Q: The target is a bacterial DUF3791 domain-containing protein: MKAHPVLLQRKYTRIISLFAQEKNISLGEALDKFMYSNTYLLMRKGIGDFHCLSDGYLVDELLIEYEQDKIISSHQ

The starting antibody Fv, numbered sequentially along each chain, is: VH: QVQLQESGPGLVKPSETLSLTCTVSGFSVTSNDLHWVRQAPGKGLEWLGVIYKDGSTYYNTPFTSRLTISVDTSKNQFSLKLSSVTAADTAVYYCARMRTYRYDHWGQGTLVTVSS VL: EIVLTQSPDFQSVTPKEKVTITCRASQSVGAILHWYQQKPDQSPKLLIKHAFMLLSGIPSRFSGSGSGTDFTLTINSLEAEDAATYYCQQFDNGVVTFGQGTKLEIK

Predicted starting complex, target first:
């Protein structure tokens, strides 16, 4: 299902706001984390109809994504 | 660190009630949905049911008359009772945490044998 | 309600070969399709979420693809430690369903 651009932007706004609230961080920090997330990438590309998942589901994905924030580099 | 640990008797007589407890650490039993999954020897995974963070439950259809899942918030535990067991209920029983419709942590599993 | 059918049930494989495991859903599950690896005498381990997203620490030889009803798990160059049983899993309206499993053994 293709996302309408305006509805998808409203959905992004709701997700960023809820994520900021749940993580207890600023909206600016939440926006920054959202924009670099795999969750945003999948929504933007419409992969697997990810943009059709509920706001709550997607916020939970963000919370999980940033719970495991360490990336083990090859140069550890 | 998130951990789940099953405990209970490894041997249960036919027609009796199988009773297991899952002790949880690293999170509260009231903050996540908690599931029981079992695996008969040499067989696949079988979902039994869930207790949601609000305390409500939902059981897989074959088990609705025999299964009870409950929580003890003071001990940070949740439990399984399966009544009227037969040899077909012999399995490894796992407790597991679900987030976003998948299991991110499992207990080690405990074998329960139903035998005379 | 939703049935997940894996293929094959069992496969004996040679190290370094490419292995493909399929999971077919009786109705569309969108991207709510996850893969688990279970080694002998161990609990299952989440391997791939949302059909294609590898969990942290999972070797890049594993990949997943598909959406809707037809899903594939691929091991591009099998290692001995990949001998295990693999399960697909979906969630729909409160109900969890697993595929019947695919057991891989080393020749």
């Amino acid at each position: 299902m293709k996302a309408h651009p305006v509805l998808l932007q409203r959905k992004y706004t709701r997700i960023i706001s809820l994520f900021a609230q749940e993580k207890n961080i600023s909206l600016g920090e939440a926006l920054d984390k959202f924009m670099y997330s795999n969750t945003y990438l999948l929504m933007r590309k419409g992969i697997g109809d990810f943009h059709c998942l509920s706001d709550g589901y997607l916020v939970d994905e963000l919370l999980i994504e940033y719970e495991q924030d360490k990336i083990i580099s090859s140069h550890q | 660190q998130v951990q789940l640990q099953e405990s209970g008797p490894g041997l249960v007589k036919p027609s009796e009630t199988l009773s297991l407890t899952c002790t949880v650490s690293g999170f509260s039993v009231t903050s996540n949905d908690l599931h029981w999954v079992r695996q008969a020897p040499g067989k696949g995974l079988e979902w039994l049911g869930v207790i949601y963070k609000d305390g409500s439950t939902y059981y897989n259809t074959p088990f609705t008359s025999r299964l009870t899942i409950s929580v003890d918030t003071s001990k940070n535990q949740f439990s399984l009772k399966l009544s009227s067991v037969t040899a077909a209920d012999t399995a490894v029983y796992y407790c597991a945490r679900m987030r976003t419709y998948r299991y991110d942590h499992w207990g080690q599993g405990t074998l329960v044998t139903v035998s005379s | 309600e939703i049935v997940l059918t894996q293929s094959p049930d069992f496969q004996s494989v040679t190290p370094k070969e490419k292995v493909t495991i399929t999971c077919r859903a009786s109705q569309s599950v969108g991207a709510i399709l996850h893969w688990y690896q279970q080694k002998p005498d161990q609990s299952p381990k989440l391997l791939i979420k949302h059909a294609f997203m590898l969990l942290s620490g999972i070797p890049s030889r594993f990949s997943g693809s598909g959406s809707g009803t037809d899903f594939t798990l691929t091991i591009n160059s099998l290692e001995a430690e990949d001998a295990a049983t693999y399960y697909c899993q979906q969630f729909d309206n409160g109900v969890v369903t697993f595929g019947q499993g695919t057991k891989l053994e080393i020749k």

A: All structures and binding effects described here are computed predictions, not measurements.

Q: What does light His50→Trp do in CDR-L2?

A: The design is predicted to bind far worse than the start. Light His50 lies against target Phe50 and hydrogen bonds to target Tyr57 and Glu61. The variant has no reliable modelled pose, but tryptophan probably cannot fit its larger ring while keeping those bonds.

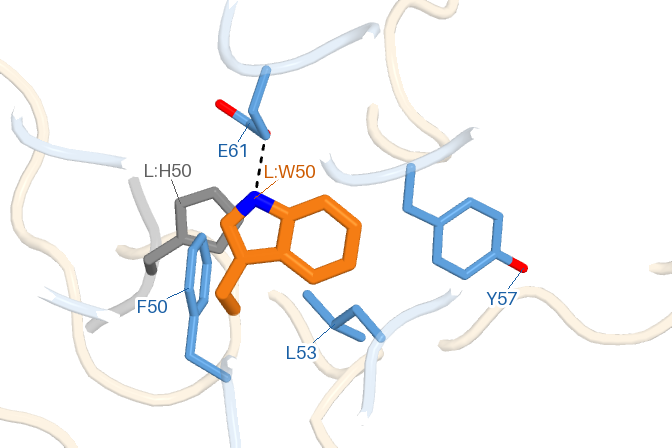
Light His50→Trp is shown with the old side chain gray, the new one orange, and target Phe50, Leu53, Tyr57 and Glu61 blue. Each close-up shows one of several predicted models, with close polar atoms joined by dashes; a bond that most other predictions lack is treated as absent in the text.

Q: And heavy Thr100→Ser, in CDR-H3?

A: It ranks lower than the start. Heavy Thr100 nestles among target Tyr57, Asp60, Glu61 and Ile64, hydrogen bonding to Glu61 and, through its backbone, to Tyr57. Serine's placement is uncertain. It keeps the hydroxyl, so the missing methyl group may be what matters.

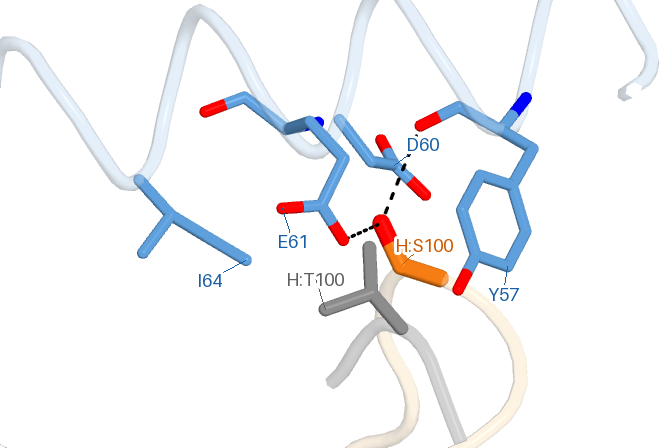
Heavy Thr100→Ser is shown with target Tyr57, Asp60, Glu61 and Ile64.

Q: What about heavy Thr100→Phe?

A: By the model, this design is far less likely to bind than the start, and its pose is unresolved. Phenylalanine has no hydroxyl for target Glu61, and its ring probably crowds the helix.

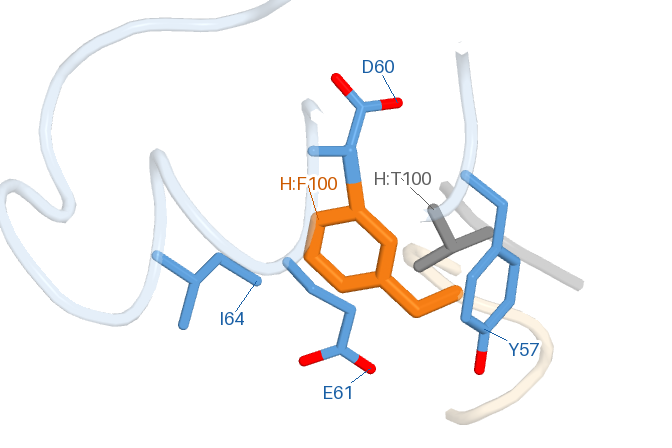
Heavy Thr100→Phe appears beside target Tyr57, Asp60, Glu61 and Ile64.

Q: How does light Phe52→Leu fare in CDR-L2?

A: It is predicted to bind better and becomes the running best. Phenylalanine rests on target Leu42 and Ile47, whereas leucine only grazes them. A smaller hydrophobic residue may be easier to accommodate, though the contacts alone don't explain the gain.

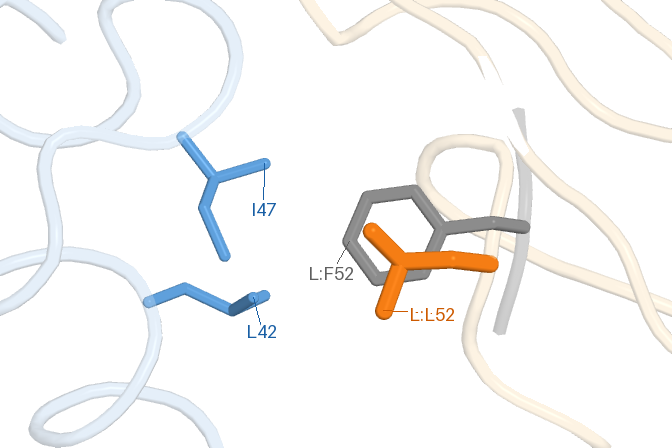
Light Phe52→Leu is shown with target Leu42 and Ile47.

Q: On that background, what about heavy Arg99→Tyr with light Leu52→Tyr?

A: The pair ranks far lower than the running best, with no dependable pose. Heavy Arg99, in CDR-H3, leans on target Ile64 and forms a salt bridge with target Glu67, which neutral tyrosine cannot do. The light-chain tyrosine also brings back a large ring near target Leu42 and Ile47. Either mutation could be responsible.

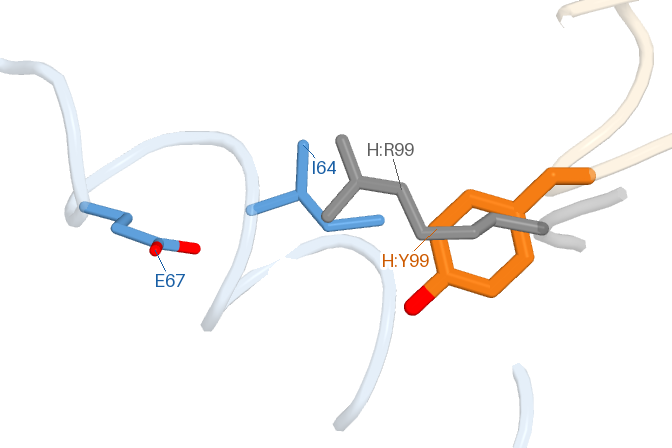
Heavy Arg99→Tyr is shown with target Ile64 and Glu67.

Q: What happens with heavy Thr100→Tyr?

A: It is predicted to destabilize the complex greatly. Its contacts are uncertain, but tyrosine's hydroxyl sits beyond a bulky ring, probably too far out to replace threonine's bond to target Glu61.

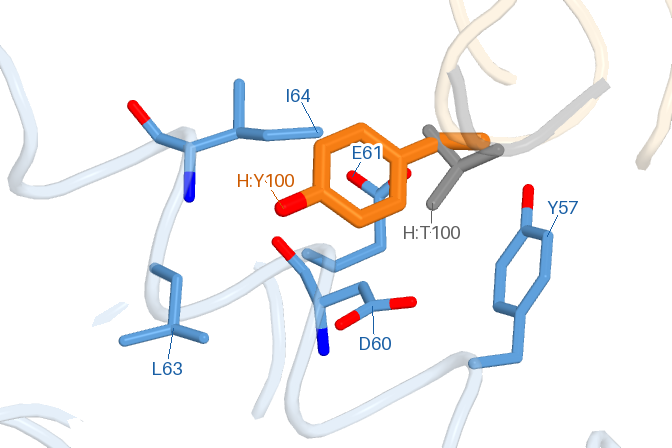
Heavy Thr100→Tyr is laid onto the earlier design's pose, with target Tyr57, Asp60, Glu61, Leu63 and Ile64.

Q: And heavy Arg102→Tyr, further along CDR-H3?

A: Predicted binding is far worse than for the running best. Heavy Arg102 forms a salt bridge with target Glu61. The model cannot place the variant confidently, but losing the positive charge is a plausible cause.

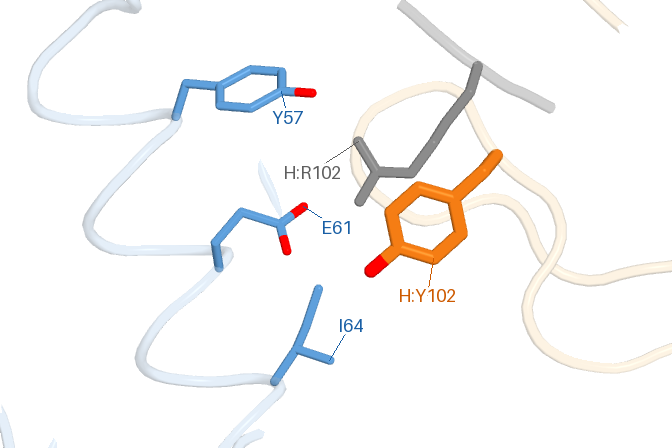
Heavy Arg102→Tyr appears with target Tyr57, Glu61 and Ile64.

Q: What comes of light His50→Pro together with light Leu52→Tyr?

A: This design ranks far lower and has no clear binding mode. In the running best, light His50 touches target Phe50 and Glu61 and hydrogen bonds to target Tyr57. Proline's side chain cannot make that bond and may distort the loop, while tyrosine adds bulk nearby. Their effects cannot be separated.

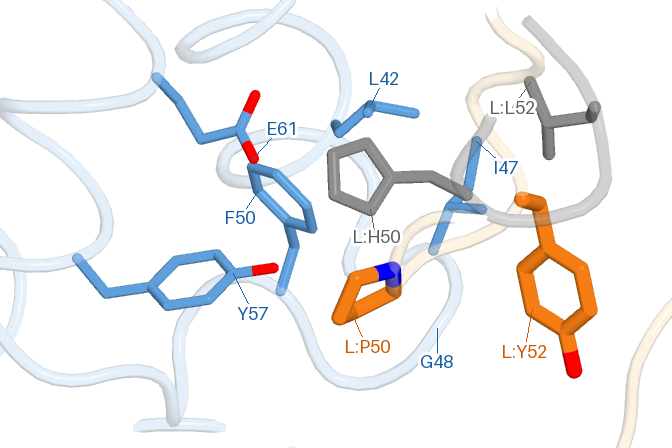
Light His50→Pro and Leu52→Tyr are shown with target Leu42, Ile47, Gly48, Phe50, Tyr57 and Glu61.

Q: How does heavy Thr100→Asn compare?

A: It ranks about level with the running best, which keeps threonine. Asparagine preserves the hydrogen bonds to target Tyr57 and Glu61, adds one to the backbone of that tyrosine, and trades contact with target Asp60 for Ile64. A compact polar residue that both packs and hydrogen bonds seems to suit this spot.

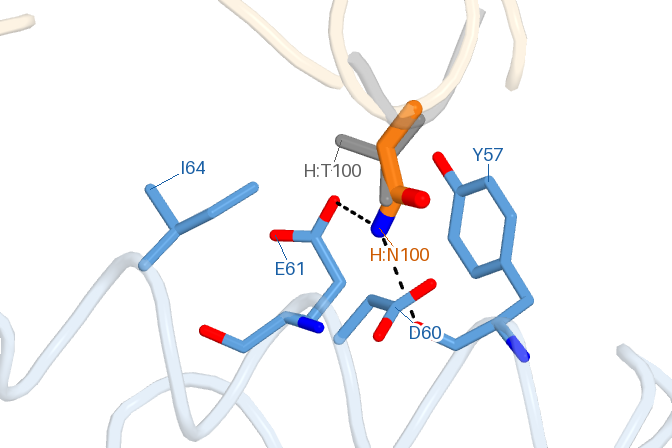
Heavy Thr100→Asn is shown with target Tyr57, Asp60, Glu61 and Ile64.

Q: What does heavy Arg102→Trp do?

A: The model makes this design far less likely to bind and gives no trustworthy pose. Tryptophan is large but uncharged, which suggests that size cannot substitute for the salt bridge to target Glu61.

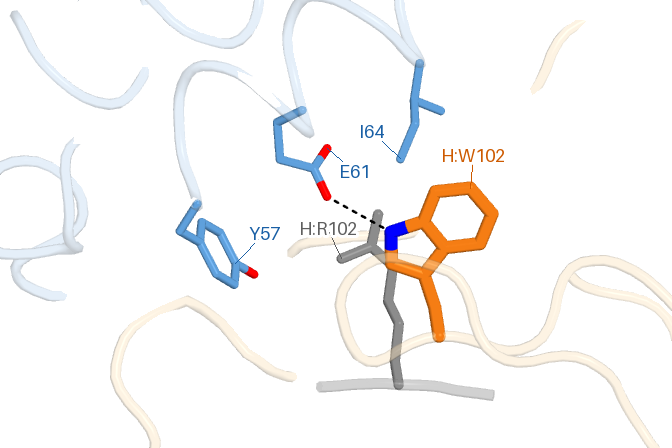
Heavy Arg102→Trp appears beside target Tyr57, Glu61 and Ile64.

Q: And light Lys49→Asn, in the framework?

A: It is predicted to bind worse. Lysine forms another salt bridge with target Glu61, which the shorter, neutral asparagine hardly reaches. Light Leu52 gains contact with target Leu42, but light Ala31 loses target Gly48 and light Ile32 loses target Tyr57.

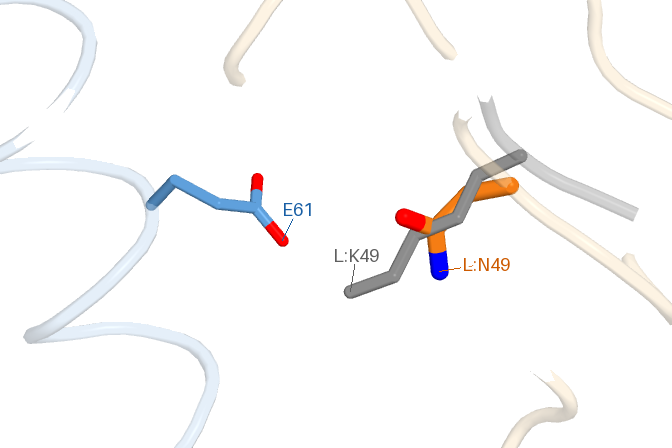
Light Lys49→Asn is shown with target Glu61.

Q: What about heavy Arg99→Asp?

A: A large destabilization of the complex is predicted, with no settled pose. Aspartate puts a negative charge in place of the partner of target Glu67, probably turning attraction into repulsion, and offers less side chain to lay against target Ile64.

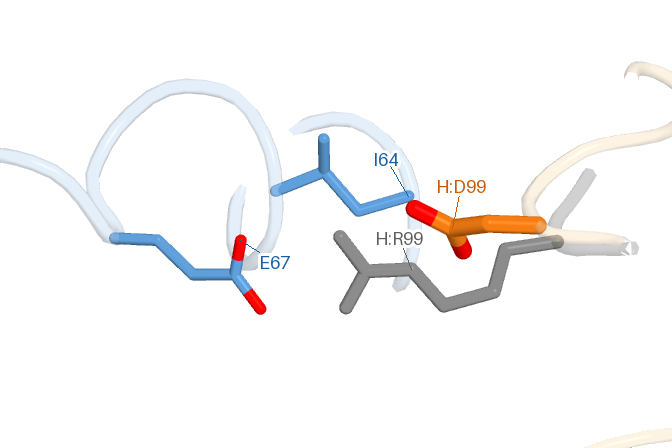
Heavy Arg99→Asp is overlaid on the earlier design's pose, with target Ile64 and Glu67.

Q: How do heavy Arg102→Ile and light Met53→Tyr fare together?

A: They rank far below the running best, and the new contacts are uncertain. Isoleucine cannot keep the salt bridge to target Glu61, and tyrosine may fit poorly where light Met53, in CDR-L2, meets target Asn38 and Leu42. The other replacements of heavy Arg102 suggest that the lost charge could suffice, so the tyrosine's own effect is unknown.

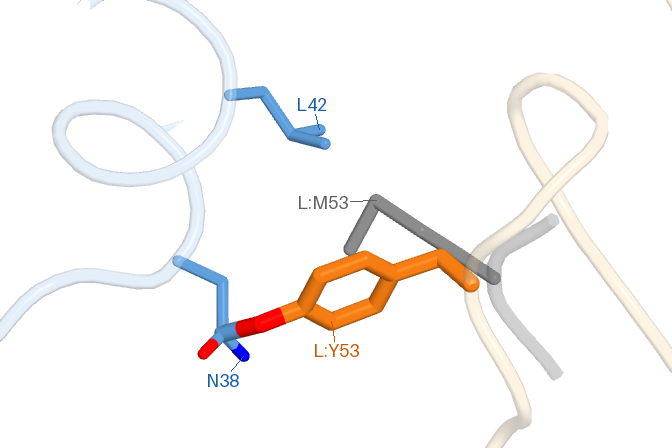
Light Met53→Tyr is shown with target Asn38 and Leu42.

Q: What about light Ile32→Leu in CDR-L1 with light Val96→Thr in CDR-L3?

A: This design is predicted to bind better, and both mutations join the running best. Light Ile32 touches target Leu53 and Tyr57, while leucine here keeps only the former. Light His50 gains contact with target Leu42, and light Ala31 loses target Gly48. Neither residue at light position 96 touches the target consistently. Subtle repacking may help, but neither mutation can be credited alone.

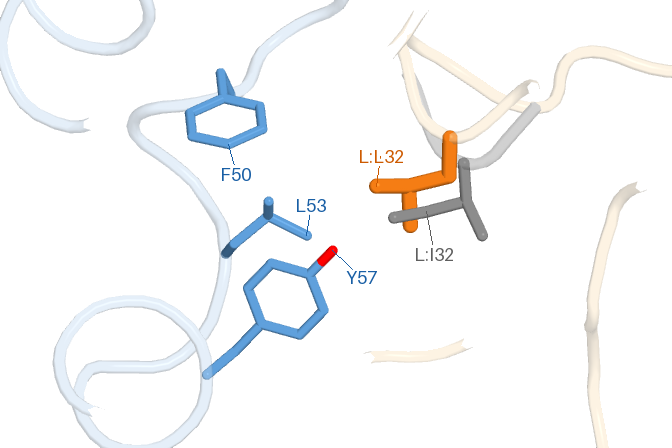
Light Ile32→Leu appears with target Phe50, Leu53 and Tyr57.

Q: From there, what does heavy Thr100→Lys do?

A: It makes binding far less likely, by the model, and leaves the pose in doubt. Although target Asp60 and Glu61 are acidic, lysine is probably too long for the space where threonine packs and hydrogen bonds.

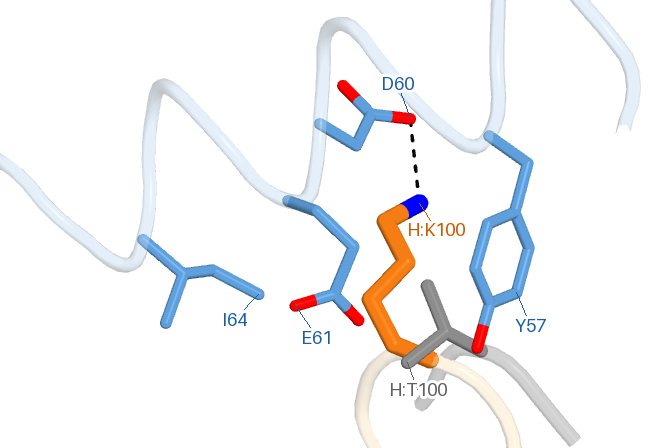
Heavy Thr100→Lys is shown with target Tyr57, Asp60, Glu61 and Ile64.

Q: And light Met53→Ile?

A: It is predicted to stabilize the complex and is carried forward. Isoleucine meets target Asn38 and Leu42, just as methionine does. The unchanged partners don't explain the gain, though a stiffer, branched side chain may lose less freedom on binding.

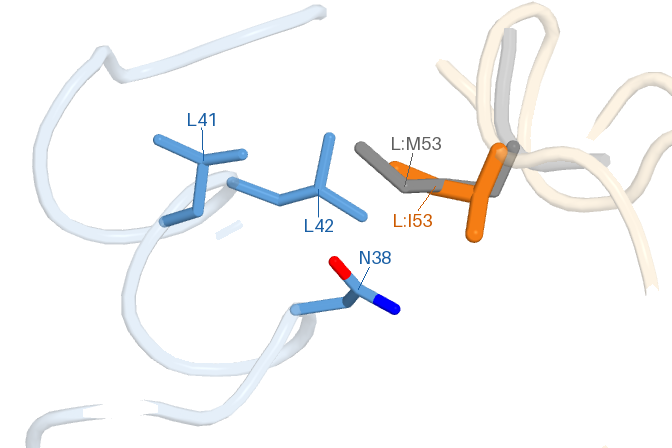
Light Met53→Ile is shown with target Asn38, Leu41 and Leu42.

Q: Which design ranks highest overall?

A: The one with light Ile32→Leu, Phe52→Leu, Met53→Ile and Val96→Thr, and an unchanged heavy chain. It is predicted to bind far better than the start, with a confidently modelled interface.

Its sequence is: VH: QVQLQESGPGLVKPSETLSLTCTVSGFSVTSNDLHWVRQAPGKGLEWLGVIYKDGSTYYNTPFTSRLTISVDTSKNQFSLKLSSVTAADTAVYYCARMRTYRYDHWGQGTLVTVSS VL: EIVLTQSPDFQSVTPKEKVTITCRASQSVGALLHWYQQKPDQSPKLLIKHALILLSGIPSRFSGSGSGTDFTLTINSLEAEDAATYYCQQFDNGVTTFGQGTKLEIK

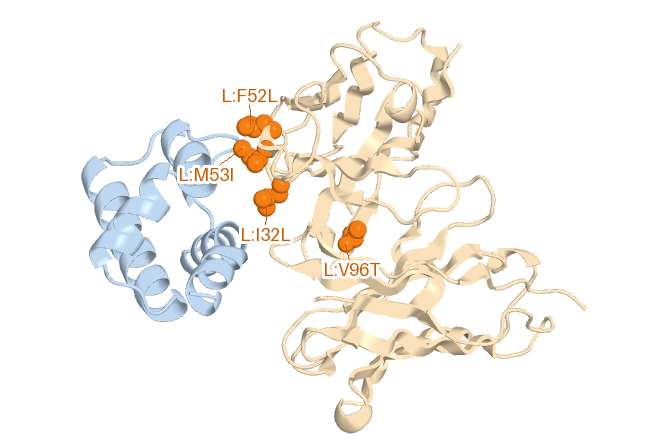
The whole final complex shows the target in pale blue and the binder in pale orange, with side chains that differ from the start as orange spheres.

Q: What does this target want from a binder?

A: The predictions favor positive charges facing its acidic helical surface: heavy Arg99 for target Glu67, and both heavy Arg102 and light Lys49 for target Glu61. Heavy position 100 suits a compact polar residue, threonine or asparagine, that hydrogen bonds to target Tyr57 and Glu61. Target Tyr57 also hydrogen bonds with light His50 and lies against heavy Tyr101.

On the more hydrophobic surface, they favor medium-sized aliphatic side chains. In the final model, light Leu52 covers target Leu42 and Ile47, and light Ile53 meets target Asn38 and Leu42. Light Leu32 rests on target Leu53 and Tyr57, though its predicted benefit is seen only alongside light Thr96.

They disfavor removing or reversing those positive charges, replacing light His50 with tryptophan, and giving heavy position 100 an aromatic ring, a long lysine or the smaller serine.